# Edits to a nanobody against a B30.2/SPRY domain-containing protein

The target was a B30.2/SPRY domain-containing protein from Clupeocephala.

Target sequence: MWCHLTVSLSSSNLFLFSQHTVKYSCQLTVDTNTINKFLKLSDNNKKVTRVEEDQSYPDHPDRFIWWEQLLCRTGLTGRCYWEVEWRGEVYISVSYRGIRRKVLSNECVFGFNDQSWSLICSDDDGYSVRHDNIETPIWSSSVSHRVSVYVDVDAGTLSFYRVSSDSLIHLHTFNTTFTETLYPGFGFLSFGSSVFLC

Starting nanobody, numbered sequentially along the chain: EVQLVESGGGLVQPGGSLTLSCAASGSRFRRKPMAWYRQAPGKKRELVAGINRGGDSIYADSVKGRFTISRDNAKNSVYLQMNSLRAEDTAVYYCAVLTRSGFLDDHWGQGTLVTVSS

Predicted structure:
Amino acid sequence: MWCHLTVSLSSSNLFLFSQHTVKYSCQLTVDTNTINKFLKLSDNNKKVTRVEEDQSYPDHPDRFIWWEQLLCRTGLTGRCYWEVEWRGEVYISVSYRGIRRKVLSNECVFGFNDQSWSLICSDDDGYSVRHDNIETPIWSSSVSHRVSVYVDVDAGTLSFYRVSSDSLIHLHTFNTTFTETLYPGFGFLSFGSSVFLC
Amino acid sequence: EVQLVESGGGLVQPGGSLTLSCAASGSRFRRKPMAWYRQAPGKKRELVAGINRGGDSIYADSVKGRFTISRDNAKNSVYLQMNSLRAEDTAVYYCAVLTRSGFLDDHWGQGTLVTVSS
């Protein structure tokens, strides 16, 4: 069950985009010091599942304690592309490293502050995006359980796509200025929700 | 639909104790962080204490060492033990289940009044 770049079928624009996505592919690694105690790692730390059982991770200054969230370890530079398979109800996010971990406020929640940007994926509600606690619903003709992210740090662009068998379908682009190093992150809104890193 | 039912408020003398209780109904939220907030007349609502599913807790500085938050995950309930009560603890106390839709939006309970007066 591998998340590969699966599509390069377009004769013009999709072909050029697919070559860029292969060129800028980034491998993500979970930062196990950040993971919330109710998130289970499996498949060589490539799958994260929200579970009922406390996983008993040791206390750590970087660990999220209020929300079922985690950050990845590798800071994003230049242009980066990655794909994620998801189930249930999840946030697919990027964040500055300084996002708060221990306070009981929106300052810790991906997309609910000016430190983070999220695509919210839901089997029931489809897609939306959130930044600085402003949510924008995203219309899509269908819901795919594979999404991708493209970041151009220097250009200040963050784009989300759904991946269909033969194509990437654009969902949303944030245009901004990134002032700090970005890190991928994931949030889990309902029991049994999961993410698999491609 | 989560419903929150607070109880345990009342009139108490300075130095006294009360235990507040809150039960949340709705199975999909039973494993969410829970908190107590309070609002005194003419003042902003403030966080008093919060607790996550695993029992990690946080307290407002004004209540540290005097109040203890706890939860019973099987009953989806949260409790606030208030000791060494002071006049400035007089407020309506609200229970909340904390979702990602925001801590500053809708409170799910009706509140329970605590009055500390000699």

Every structure and binding outcome described here was predicted by computation, and none was measured.

## D56E and F103D

The first mutant lengthened the binder's Asp56 in CDR2 to glutamate and replaced Phe103 in CDR3 with aspartate. The starting design could not be placed reliably on the target, so neither old residue had assignable contacts. The pair was predicted to improve binding, and the mutant became the working design.

Glu56 formed a salt bridge with target Lys37 and rested against target Ile65, although it also lay near the like charge of target Asp59. Asp103 found no consistent partner. The salt bridge may have helped to anchor the binder, but the two edits were not tested separately.

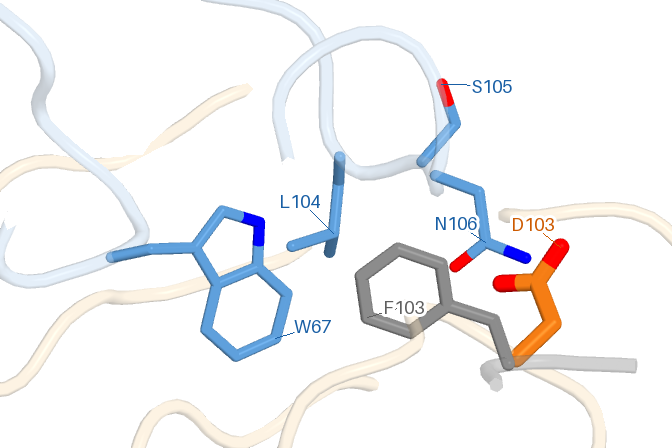
The F103D edit near target Trp67, Leu104 and Asn106, with the old side chain in gray, the new one in orange and target residues in blue. These views use one predicted model apiece and draw its polar contacts as dashes; only those that persist from model to model count as bonds in the text.

## G54S

Gly54 in CDR2, which only grazed target Phe38, was changed to serine. Predicted affinity increased, and the edit was kept. Ser54 made a hydrogen bond to target Asp54, suggesting that a small polar residue could use a partner that glycine had left unengaged.

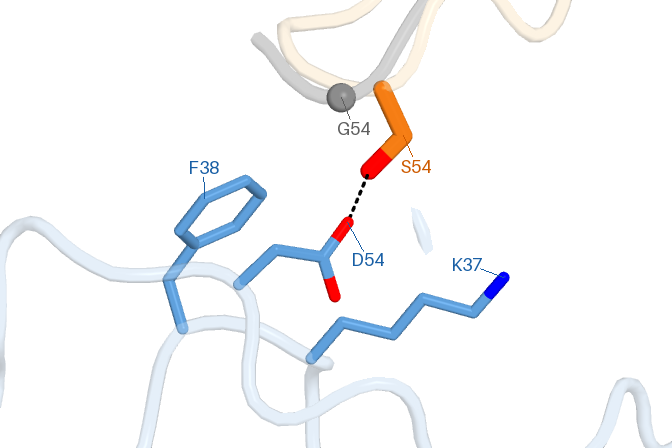
The G54S edit with target Lys37, Phe38 and Asp54.

## L98M and G102R

Two CDR3 residues changed together. Leu98, which lay against target Leu104, became methionine, and Gly102, whose backbone hydrogen-bonded to target Asn106, became arginine. The modelled interaction got stronger, and both edits entered the working design.

The binder shifted on the target. Met98 kept the contact with target Leu104, while Arg102 reached target Asp125 and formed a salt bridge with target Glu135. Binder Arg100 replaced Ser101 against target Trp67, and binder Lys32 approached the like charge of target Arg50. Placing a positive side chain among acidic residues was a plausible source of the gain, though Met98 may have contributed.

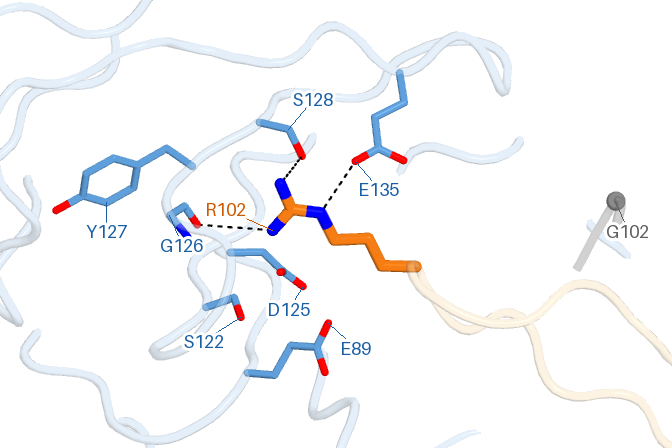
The G102R edit with target Glu89, Asp125 and Glu135, the old binder laid onto the new pose.

## N52R, E56D, R100T and R102L

In CDR2, this mutant replaced Asn52, which touched target Trp66 and hydrogen-bonded to the backbone of target Ile65, and Glu56, which paired with target Lys37. In CDR3 it replaced Arg100, which lay on target Trp67 and Val109, and Arg102, the partner of target Asp125 and Glu135. The combination was disfavored by the calculation and was dropped.

In a shifted pose, Arg52 formed a salt bridge with target Glu68 but sat close to target Arg50, and Asp56 still paired with target Lys37. Thr100 made no lasting contact, while Leu102 lay against target Trp67, Ser105 and Asn106. Losing the CDR3 arginine contacts may have outweighed the new ones, but no single edit could be blamed.

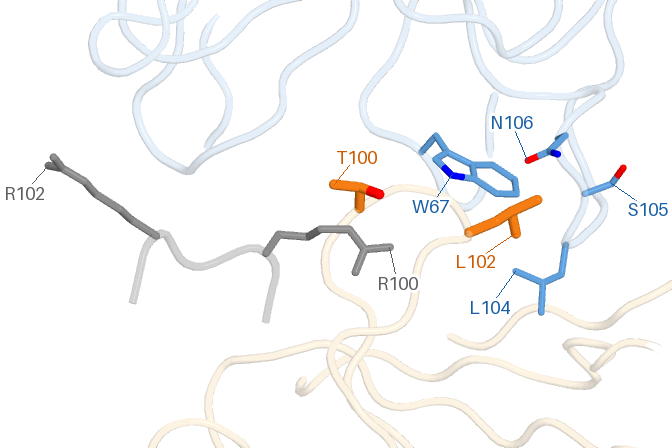
The R102L and R100T edits with target Trp67, Leu104 and Asn106, the old binder laid onto the new pose.

## R102Y

Binder Arg102, in contact with target Asp125 and Glu135, was next changed to tyrosine on its own. Predicted affinity decreased, so arginine stayed. Tyr102 had no stable contact with the target, probably because a neutral aromatic ring could not replace the charge pairing of arginine.

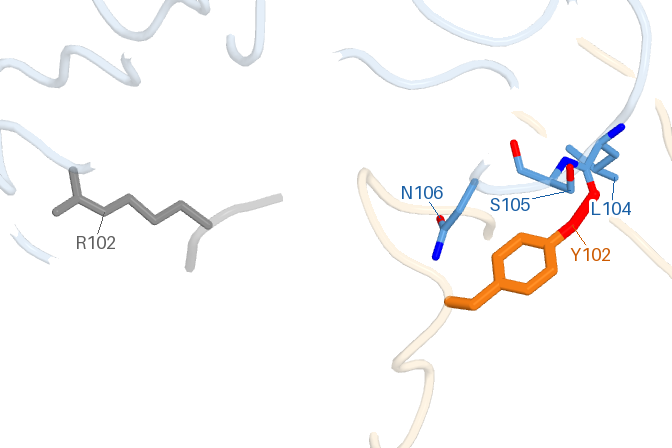
The R102Y edit with target Leu104, Ser105 and Asn106, the old binder laid onto the new pose.

## P33V, N52S, R100L and S101T

These edits spanned all three binder loops. Pro33 in CDR1 and Asn52 in CDR2 both touched target Trp66, and Asn52 also bonded to the backbone of target Ile65. In CDR3, Arg100 lay on target Trp67 and Val109, and Ser101 had no regular partner. The mutant was favored by the calculation and became the working design.

Val33 contacted target Trp66, Trp67 and Leu104, and Ser52 stayed against Trp66. Leu100 settled against target Trp67 and Leu189, with its backbone hydrogen-bonded to target Arg50, whereas Thr101 only brushed target Tyr91 and Leu189.

Unedited binder residues also changed partners. Met98 reached target Trp67, the Arg102 backbone bonded to target Tyr91, Asp103 formed a salt bridge with target Arg130, and Lys32 no longer lay close to target Arg50. Fuller nonpolar coverage of the tryptophans and a better seated CDR3 were likely explanations, with the credit belonging to the edits as a group.

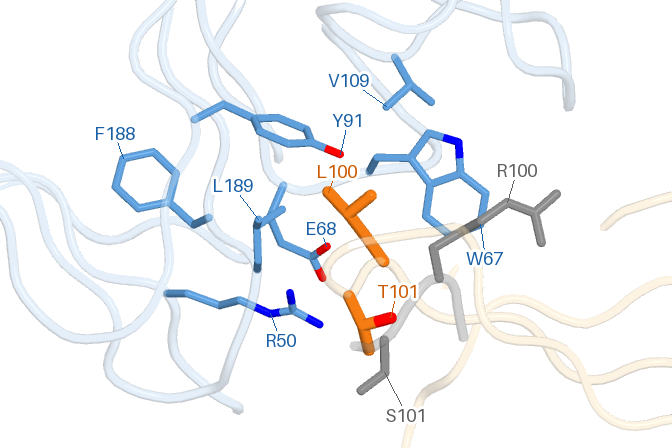
The R100L and S101T edits with target Arg50, Trp67, Tyr91 and Leu189, the old binder laid onto the new pose.

## I58E

Ile58 in CDR2, which leaned on target Trp66, became glutamate. Predicted affinity was essentially unchanged, and isoleucine was retained. Glu58 still touched Trp66, reached target Val103 and hydrogen-bonded to the backbone of target Leu104. The cost of partly burying a charge may have cancelled the value of these additions.

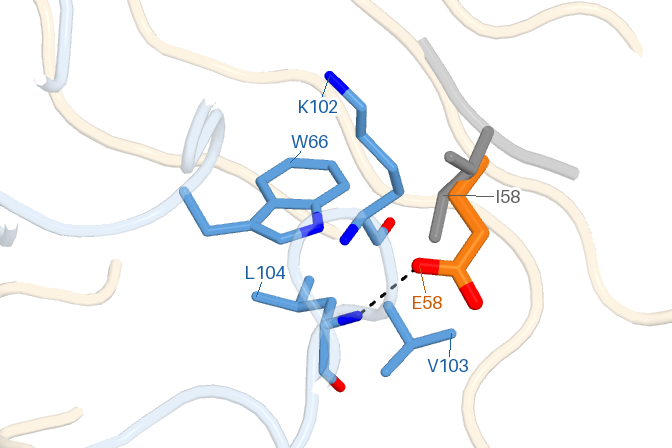
The I58E edit with target Trp66, Val103 and Leu104.

## S52G and R102Y

Binder Ser52, lying against target Trp66, became glycine, and Arg102 became tyrosine. In the working design, Arg102 by now formed salt bridges with target Glu89, Asp125 and Glu135. It also touched target Ile120, hydrogen-bonded to target Ser128, and bonded through its backbone to target Tyr91 and Arg130. The modelled interaction got much weaker, and neither edit was kept.

Tyr102 merely rested on target Phe112, Gly52 scarcely reached Trp66, and binder Asp103 lost its salt bridge with target Arg130. The drop exceeded that of R102Y alone, perhaps because the arginine now had more to lose, although the glycine could have added to it.

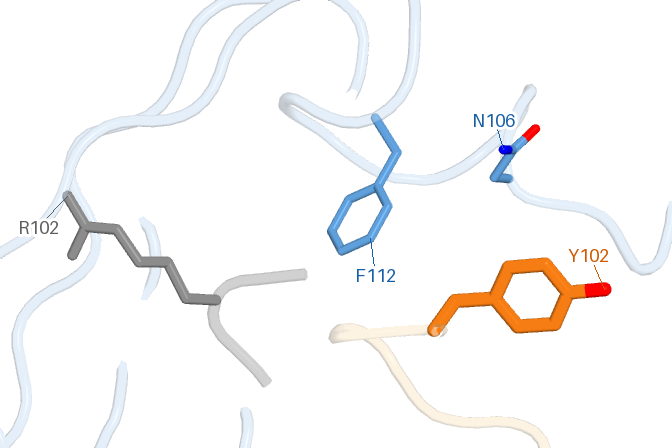
The R102Y edit with target Asn106 and Phe112, the old binder laid onto the new pose.

## T101W

Thr101 in CDR3, in only light contact with target Tyr91 and Leu189, was enlarged to tryptophan. This edit was predicted to impair binding and was not adopted.

Trp101 did lie against target Tyr91, Ile120 and Leu189. However, binder Met98 lost contact with target Leu104, and the backbone hydrogen bonds from Leu100 to target Arg50 and from Arg102 to target Tyr91 disappeared. The bulky ring seemed to gain its contacts by unseating its neighbors.

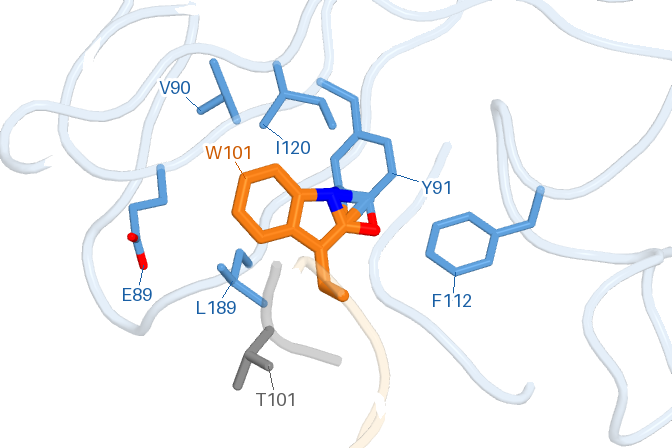
The T101W edit with target Tyr91, Ile120 and Leu189.

## V33T and D103E

Binder Val33, which touched target Trp66, Trp67 and Leu104, became threonine. Binder Asp103, paired with target Arg130 and near the like charge of target Glu135, became glutamate. Predicted affinity fell, leaving the working design as it was.

Glu103 had the same charged neighbors as aspartate, whereas Thr33 kept target Trp66 and Leu104 but lost Trp67. Exchanging a methyl group for a hydroxyl at a nonpolar site was the likelier cause, though this mutant did not isolate it.

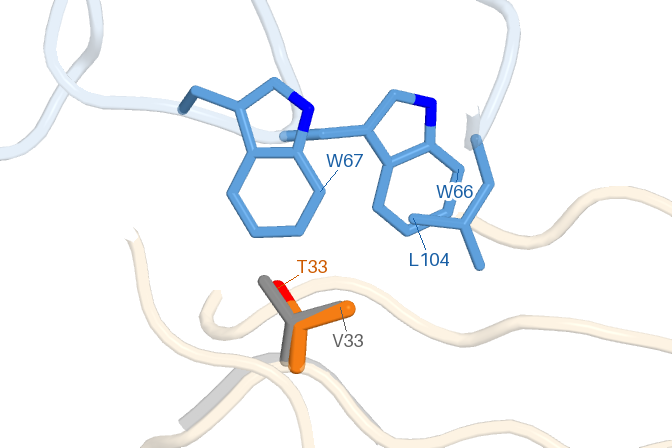
The V33T edit with target Trp66, Trp67 and Leu104.

## V33T and T99K

The same edit of binder Val33, beside the target tryptophans, was combined with lysine in place of CDR3 Thr99, which only skimmed target Arg50 and Trp67. The calculation strongly disfavored this mutant, and it was discarded.

Thr33 again lost target Trp67, and Lys99 hardly touched that ring. The binder's own Leu104 moved from Trp67 to target Phe112, and the CDR3 backbone lost its hydrogen bonds to target Arg50 and Tyr91. Together the edits appeared to loosen the fit around Trp67.

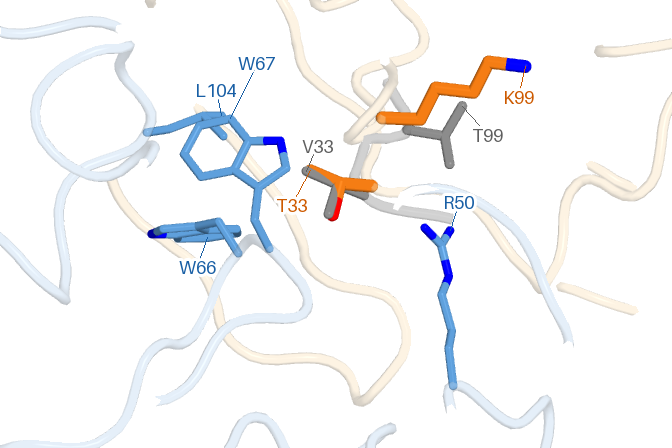
The V33T and T99K edits with target Arg50, Trp66, Trp67 and Leu104.

## T99K

Binder Thr99, with its marginal contacts to target Arg50 and Trp67, was then changed to lysine alone. The modelled interaction was about as strong as before, and threonine remained.

Lys99 just reached Trp67, while binder Leu100 traded its backbone bond to target Arg50 for contact with target Val109. Because lysine was tolerated alone, the preceding large loss pointed to V33T, possibly aggravated by the combination.

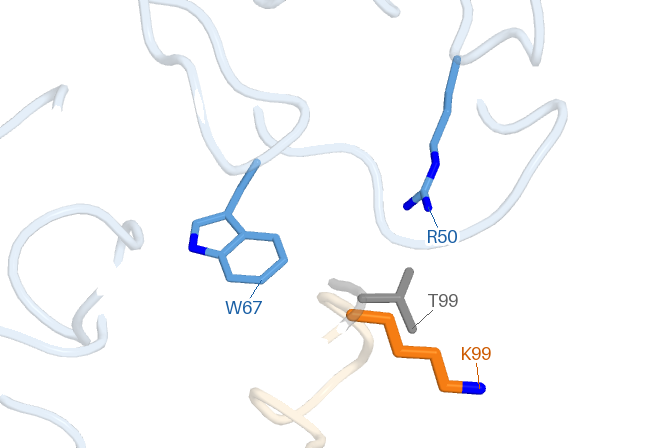
The T99K edit with target Arg50 and Trp67.

## I58L and R102T

Binder Ile58, on target Trp66, became leucine, and Arg102, held among target Glu89, Asp125 and Glu135, became threonine. Predicted affinity decreased sharply, and the edits were set aside.

Leu58 kept Trp66 and added target Val103, but Thr102 made only glancing contact with target Asn106 and Phe112. Binder Val33 and Met98 both lost target Trp67. As with the other replacements of Arg102, removing a long, positive side chain from the acidic patch was the probable main cost.

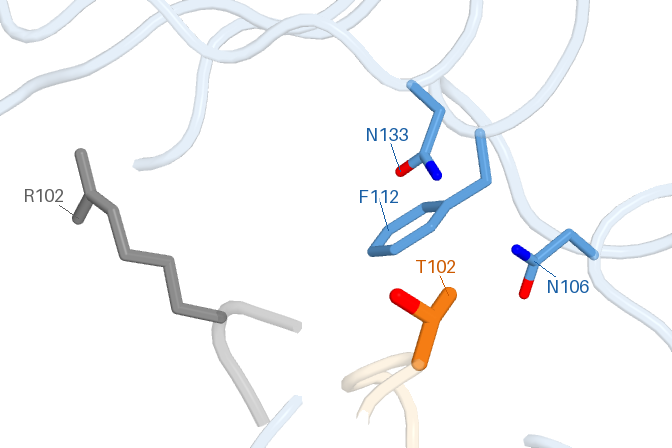
The R102T edit with target Asn106, Phe112 and Asn133, the old binder laid onto the new pose.

## A35F and T99Y

Aromatic residues replaced CDR1 Ala35, which lightly touched target Leu104, and CDR3 Thr99, at the fringe of target Arg50 and Trp67. The pair was predicted to impair binding severely and was not carried forward.

The mutant could not be placed reliably on the target, so no contacts explained the result. One or both rings may have crowded the interface or disturbed the binder's loops.

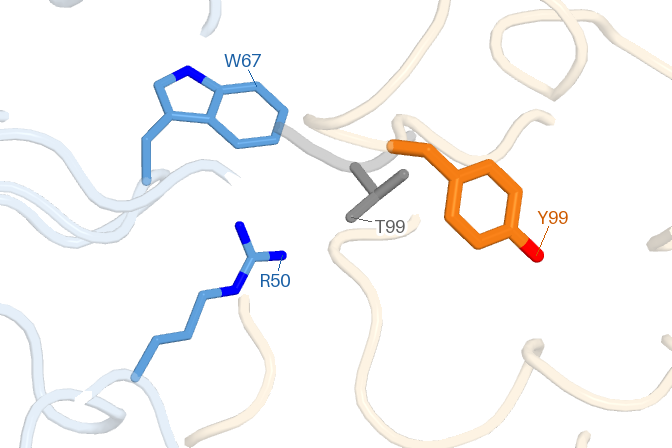
The T99Y edit with target Arg50 and Trp67, the mutant laid onto the earlier design's pose.

## E56D, M98I, T99E and L104I

In CDR2, this mutant shortened Glu56, which now lay against target Ile65 and near target Asp59. In CDR3 it replaced Met98, on target Trp67 and Leu104, the lightly engaged Thr99, and binder Leu104, also on Trp67. The calculation showed no clear preference, so the working design stood.

Asp56 and Ile98 preserved the earlier contacts, Glu99 remained peripheral, and Ile104 moved to target Asn106. Binder Leu100 again exchanged its bond to target Arg50 for contact with target Val109. These mostly conservative edits apparently left the core of the interface intact.

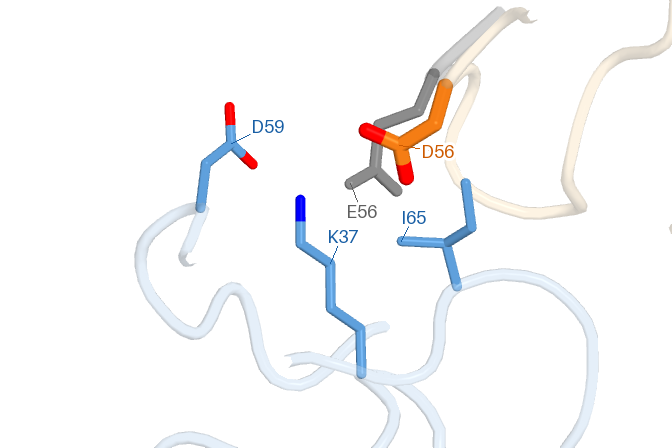
The E56D edit with target Lys37, Asp59 and Ile65.

## The final design and the target's preferences

The best design overall was the mutant that introduced P33V, N52S, R100L and S101T, on top of D56E, F103D, G54S, L98M and G102R. Its predicted binding was far better than that of the starting nanobody, and its interface was modelled with confidence.

Final sequence: EVQLVESGGGLVQPGGSLTLSCAASGSRFRRKVMAWYRQAPGKKRELVAGISRSGESIYADSVKGRFTISRDNAKNSVYLQMNSLRAEDTAVYYCAVMTLTRDLDDHWGQGTLVTVSS

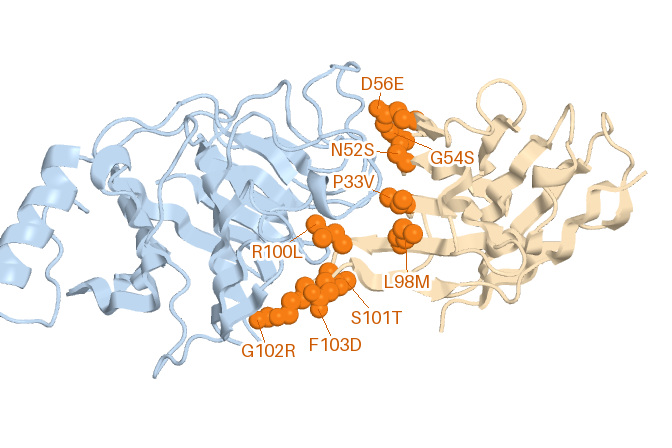
The whole final complex, with the target in pale blue, the binder in pale orange and side chains that differ from the start as orange spheres.

The predictions favored a binder that engaged two regions of the target. The acidic patch of Glu89, Asp125 and Glu135 was best met by arginine at binder position 102, with an acidic residue at 103 pairing with target Arg130. The nonpolar surface of target Trp66, Trp67 and Leu104 suited medium-sized hydrophobic side chains at binder positions 33, 98 and 100, supported by binder Leu47, Ser52, Ile58 and Leu104. Binder Arg53, never edited, added salt bridges with target Glu52 and Glu68.

Binder positions 56, 58 and 99 tolerated the charged replacements found in the neutral mutants. The calculations argued against replacing Arg102, making position 33 polar, putting tryptophan at 101, or adding aromatic bulk at 35 and 99 together.